The starting design is a 94-residue minibinder modelled against bacterial ribose 5-phosphate isomerase B. Every structure and binding outcome here is computed, not measured.

Target: MKIGIGNDHSALELKAEIIEFLKEKGHEVADYGTNSSESCDYPKYGEMVARAVVAKEVELGILICGTGLGISLAANKVKGIRAAVCSEPFTAKMSRAHNNCNILAFGARVVGAELAKMIVDTWLNTEFEGGRHQRRVDMIMEIEEEKK

Starting design: SEEDEEEDKIIYKKLKELAKELEELRKKIIKEGLENDPDIKQLYSILKRHIEMGILDVENGYAQEEESYADPELYRAILNFLKAVYERRKKEAQ

Structure prediction before any mutation:
């Protein structure tokens, strides 16, 4: 599976570990940065990965900042994106199974590397369940459609 | 329903088995001096909470609800992952 990953300066080390883990699992990774330790504006990287997902340049996206919150907020402003911040495997599963989220986010200051790998693995190996959950996802997207 | 009650009993038994296995792993972690390894500590804490919430959901009749924690397959996967982390850290400590 081709995965887009983006981060701010606080997540360089965690991103590197996640990329290695994804490759070990047989995924192709597109790294959208940042790759500099200098302070940066995380919304840039959230938007880049979000647009890559919408354009189908990557199948799913992963975003990492200090808490995961800000970068996911930015991604969610891109039409078609459902980004979820998950700090443990239960919500990672639910975000896929029930919410059909196409971007996973988490915080380098919140989760350790091994927990992050378990979150990512759970998220990628969970299928959307459809049915009544599709109806609710459609309702979420209808709210987005109405914004001008 | 009778099918839901039977499924709940199976789920409950699996969750209890997972709780027992996790406790046995905890003893090994302590014996090897790894209880304060940040990764092991975080994974253990999360898994323990998930299993406990799953058990409570079954006991409270909530096992079949959409957002129930009664998910032994997920927790089996997490336990296996934690065991793998434990074995790597045990080997690194030798």

On the binder's second helix, Asp39 and Gln42 hydrogen-bond to the target's backbone, while His50 engages target Glu88 and Phe90. In the following loop, Glu66 and Asp71 form salt bridges and Tyr69 leans on target Phe90. The third helix covers target Pro89 and Met118 and pairs Arg88 and Arg89 with target Glu114. This design is the first lead, and each variant is made from and compared with the current lead.

## Variant 1

Problem: What follows from phenylalanine in place of loop residue Tyr69 and glutamate in place of third-helix Ala77?

Solution: Predicted binding is essentially unchanged, so neither mutation is kept. Either ring at 69 rests on target Phe90, suggesting that the hydroxyl adds little. Position 77 only grazes target Met118, before and after.

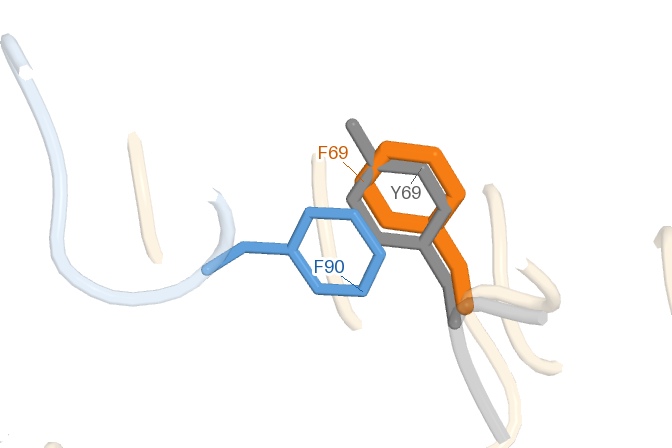
Phenylalanine in place of Tyr69 beside target Phe90, with the old side chain gray, the new one orange and the target blue. Each close-up shows one of several predicted models, with close polar atoms joined by dashes; the description keeps to bonds found in a majority of the models.

## Variant 2

Problem: How does the binder fare with phenylalanine in place of Glu67, lysine in place of Ala77 and phenylalanine in place of Ile78?

Solution: It outperforms in silico and becomes the current lead. Loop residue Glu67 only brushed target Phe90, whereas Phe67 lies against target His98. Phe78 keeps isoleucine's contacts with target Pro89 and Met118, and Lys77 stays peripheral. The rings plausibly bury more surface, though no single mutation can be credited.

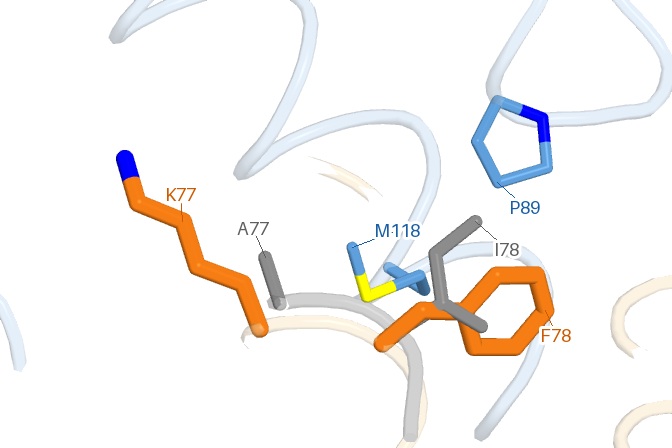
Phenylalanine in place of Ile78 and lysine in place of Ala77, with target Pro89 and Met118.

## Variant 3

Problem: What happens with tyrosine in place of second-helix Gln42 and asparagine in place of third-helix Phe81?

Solution: Predicted binding is sharply reduced. Gln42 hydrogen-bonds to the backbone of target Val110 and Gly112, but tyrosine keeps only the first bond. Asn81 still meets target Met118 but gives up the ring's contacts with Glu114 and Lys117. Either loss could matter.

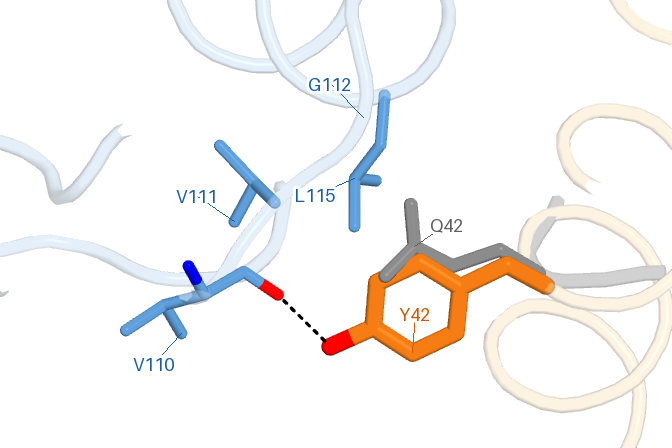
Tyrosine in place of Gln42, with target Val110, Val111, Gly112 and Leu115.

## Variant 4

Problem: What is the effect of aspartate in place of Ser68, asparagine in place of Tyr69 and glutamate in place of Leu74?

Solution: The combination is predicted to be severely damaging. No reliable binding arrangement emerges, so the new contacts are unknown. Losing the ring against target Phe90 while adding two acids near largely nonpolar surface may be responsible.

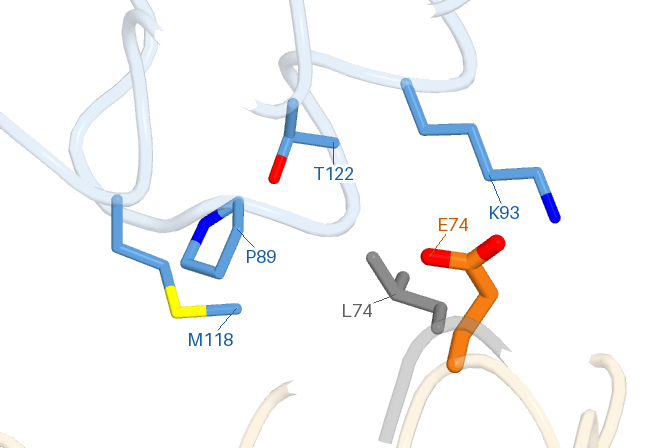
Glutamate in place of Leu74, with target Pro89, Lys93, Met118 and Thr122.

## Variant 5

Problem: What comes of valine in place of second-helix Ile46 and glutamate in place of third-helix Lys83?

Solution: Predicted binding is improved, and both mutations join the current lead. Isoleucine touched target Glu88 and Leu115, while the shorter valine touches only Leu115. This may leave room for binder His50 to engage Glu88. Position 83 makes no consistent target contact, though an indirect contribution remains possible.

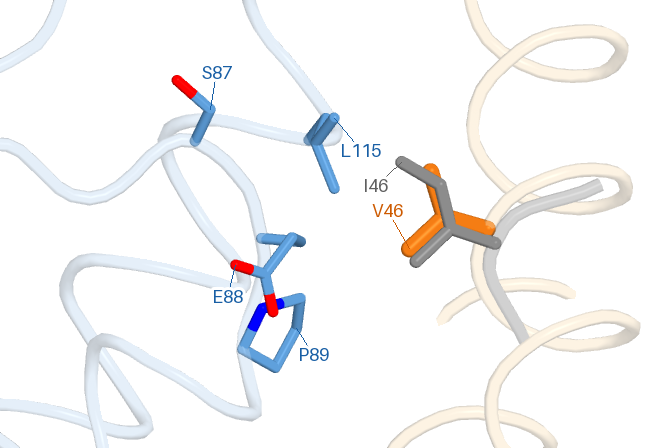
Valine in place of Ile46, with target Ser87, Glu88, Pro89 and Leu115.

## Variant 6

Problem: How do phenylalanine in place of Val46 and aspartate in place of Phe78 affect the design?

Solution: This is a far poorer predicted binder. Phe46 spreads onto target Glu88, Pro89 and Met118, while binder His50 loses its hydrogen bonds to target Glu88 and Phe90, which suggests crowding. Asp78 sets a charge against nonpolar target Pro89 and Met118, probably at the cost of shedding water.

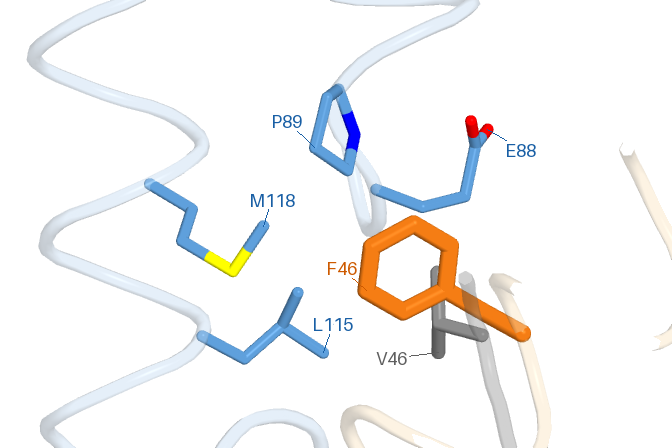
Phenylalanine in place of Val46, with target Glu88, Pro89, Leu115 and Met118.

## Variant 7

Problem: What results from tyrosine in place of His50, phenylalanine in place of Tyr69 and phenylalanine in place of Leu74?

Solution: The variant underperforms badly in silico. The contacts do not readily explain this, since Tyr50 and Phe69 preserve their predecessors' interactions. Phe74 presses on target Pro89, Phe90, Lys93 and Thr122, where leucine made only glancing contact, and binder Val46 leaves target Leu115. Added bulk may shift the fit.

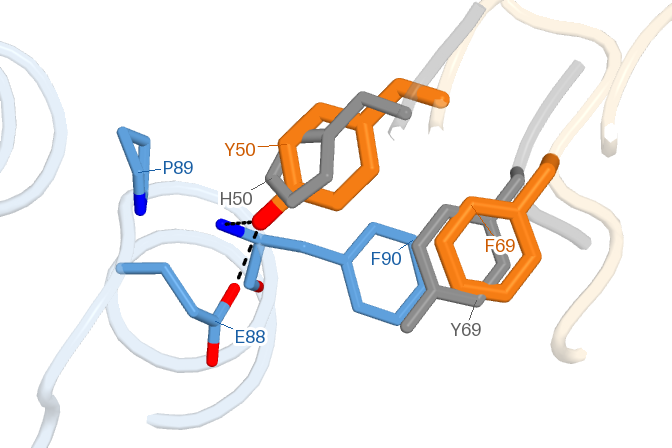
Tyrosine in place of His50 and phenylalanine in place of Tyr69, with target Glu88, Pro89 and Phe90.

## Variant 8

Problem: What about phenylalanine in place of Val46, proline in place of Glu66 and phenylalanine in place of Leu74?

Solution: These mutations are predicted to be strongly deleterious. Proline forfeits the loop's salt bridges to target Arg132 and Arg136. With Phe46 present, binder His50 again loses both hydrogen bonds. Phe74 gains contacts around target Pro89 and Phe90, evidently without compensating.

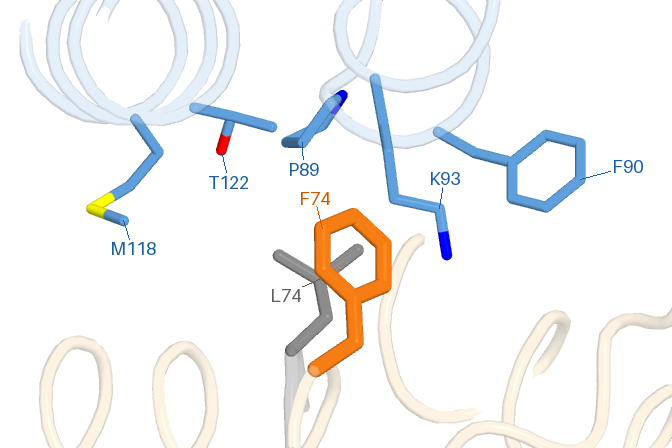
Phenylalanine in place of Leu74, with target Pro89, Phe90, Lys93, Met118 and Thr122.

## Variant 9

Problem: What follows from valine in place of Ser68, glutamate in place of Phe78 and arginine in place of Phe81?

Solution: Predicted binding is greatly reduced, and the binder cannot be placed with confidence. Both rings formerly covered target Met118, so exchanging them for charged groups probably dismantles a hydrophobic core. The role of Val68 is unclear.

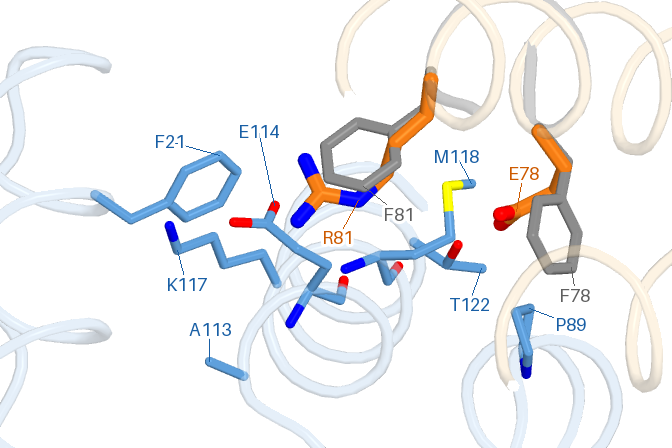
Arginine in place of Phe81 and glutamate in place of Phe78, overlaid on the lead's pose near target Pro89, Glu114, Lys117 and Met118.

## Variant 10

Problem: How does the design respond to phenylalanine in place of Leu43, glycine in place of Ser68 and leucine in place of Tyr69?

Solution: It is a much poorer predicted binder. Phe43 adds target Met118 to leucine's contacts with Glu114 and Leu115, and Leu69 still meets target Phe90, so the contacts offer little explanation. Glycine may loosen the loop, or leucine may fit less well than a ring.

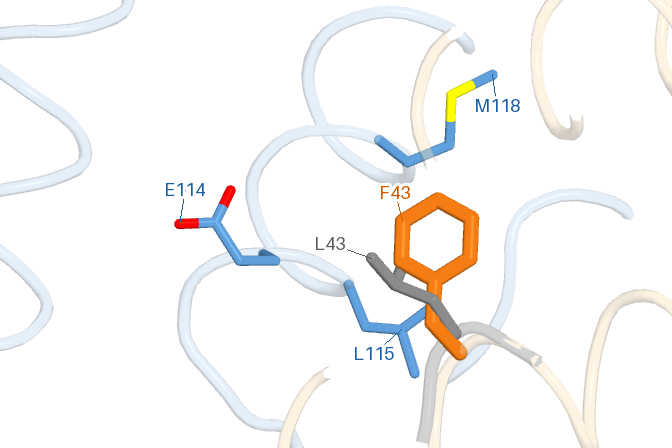
Phenylalanine in place of Leu43, with target Glu114, Leu115 and Met118.

## Variant 11

Problem: What is the effect of valine in place of Gln42, phenylalanine in place of Tyr69 and tyrosine in place of Phe81?

Solution: The set is predicted to be highly damaging. Valine's side chain cannot hydrogen-bond, so the links to target Val110 and Gly112 vanish, as does binder Asp39's bond to the target backbone. Tyr81 gains a hydrogen bond to target Glu114 but leaves Lys117. With Phe69 tolerated earlier, suspicion falls on positions 42 and 81.

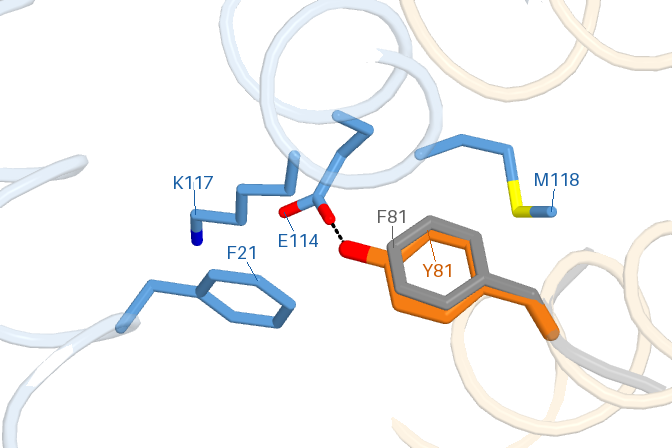
Tyrosine in place of Phe81, with target Phe21, Glu114, Lys117 and Met118.

## Variant 12

Problem: What happens with leucine in place of loop residue Tyr69 and isoleucine in place of third-helix Val85?

Solution: The variant underperforms in silico. The two positions keep their respective contacts with target Phe90 and Glu114. However, binder His50 loses its bond to the Phe90 backbone, Phe67 leaves target His98 and Val46 leaves target Leu115, suggesting that the altered shapes disturb neighboring contacts.

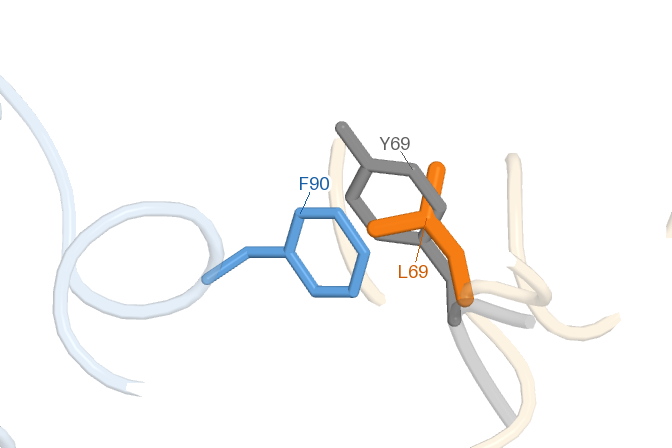
Leucine in place of Tyr69, beside target Phe90.

## Variant 13

Problem: What comes of leucine in place of Val46 and valine in place of Phe78?

Solution: Predicted binding is markedly reduced, although both positions stay hydrophobic. Leu46 reaches target Glu88, and the smaller Val78 still meets target Pro89 and Met118. Binder His50 loses its backbone bond and Phe67 slips off target His98. Where the bulk sits seems to matter.

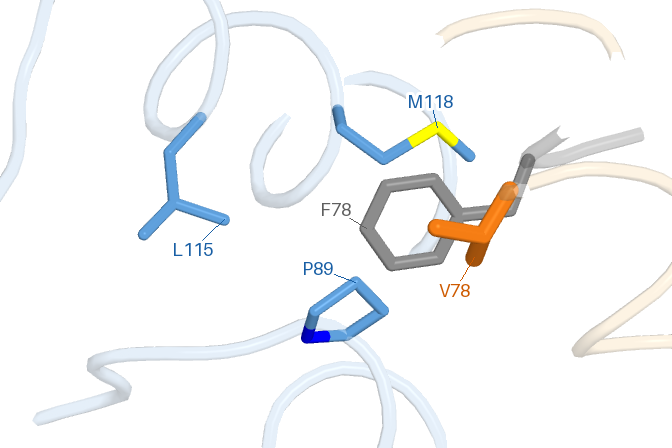
Valine in place of Phe78, with target Pro89, Leu115 and Met118.

## Variant 14

Problem: What results from glutamine in place of Asp39, phenylalanine in place of Leu43 and lysine in place of Tyr69?

Solution: Together they are predicted to be very deleterious. Gln39 removes a negative charge near target Glu114 and adds a backbone bond to Ala113, both seemingly helpful. But Phe43 trades target Leu115 for Met118, Lys69 offers target Phe90 no ring, and binder His50 loses its backbone bond, which may outweigh those gains.

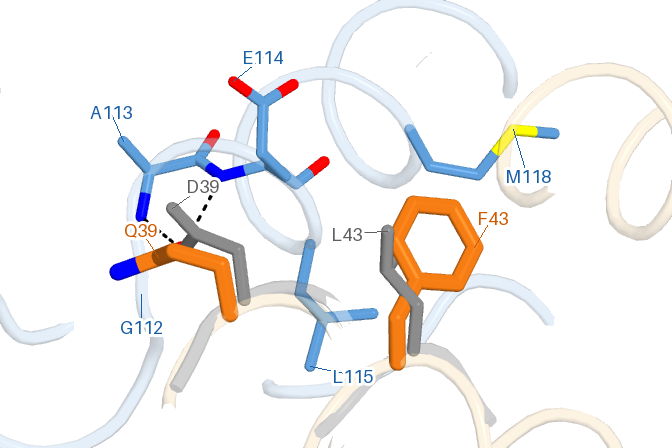
Glutamine in place of Asp39 and phenylalanine in place of Leu43, with target Ala113, Glu114, Leu115 and Met118.

## Variant 15

Problem: How does the binder fare with glycine in place of Asp39 and leucine in place of Phe67?

Solution: It is a poorer predicted binder. Glycine removes the like-charge pairing with target Glu114, but also the hydrogen bond to its backbone. Leu67 settles on target Met94 instead of His98. Either lost contact could contribute.

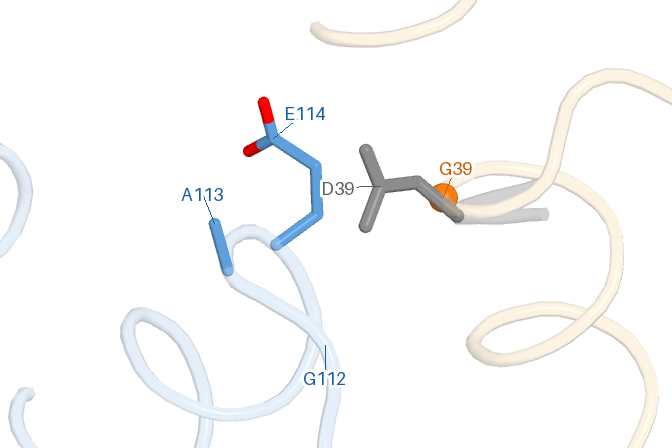
Glycine in place of Asp39, with target Gly112, Ala113 and Glu114.

## What the predictions favor

The best design is variant 5, carrying Val46, Phe67, Lys77, Phe78 and Glu83. It far outperforms the starting design in silico, and its interface is modelled with confidence.

Final design: SEEDEEEDKIIYKKLKELAKELEELRKKIIKEGLENDPDIKQLYSVLKRHIEMGILDVENGYAQEEFSYADPELYRKFLNFLEAVYERRKKEAQ

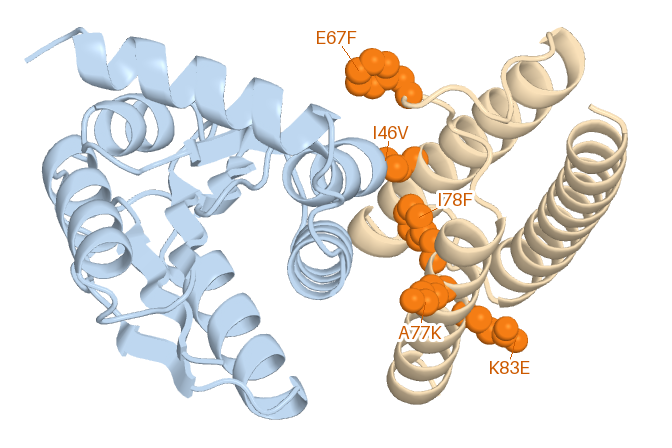
The final complex, with the target pale blue, the binder pale orange and side chains that differ from the start as orange spheres.

Because mutations came in groups, preferences at single positions remain inferences. The predictions favor aromatic binder residues at 78 and 81 over target Met118, at 69 against target Phe90 and at 67 against target His98. Beside these, they favor a small valine at 46 and leucines at 43 and 74.

The favored polar anchors are binder Asp39 and Gln42 on the target's backbone, and His50 on target Glu88 and Phe90. Salt bridges complete the interface, joining binder Glu66 to target Arg132 and Arg136, Asp71 to target Lys93, and Arg88 and Arg89 to target Glu114.

The predictions argue against charged or small residues at binder positions 78 and 81, extra bulk at 43, 46 and 74, and added contacts that come at the expense of the anchoring hydrogen bonds.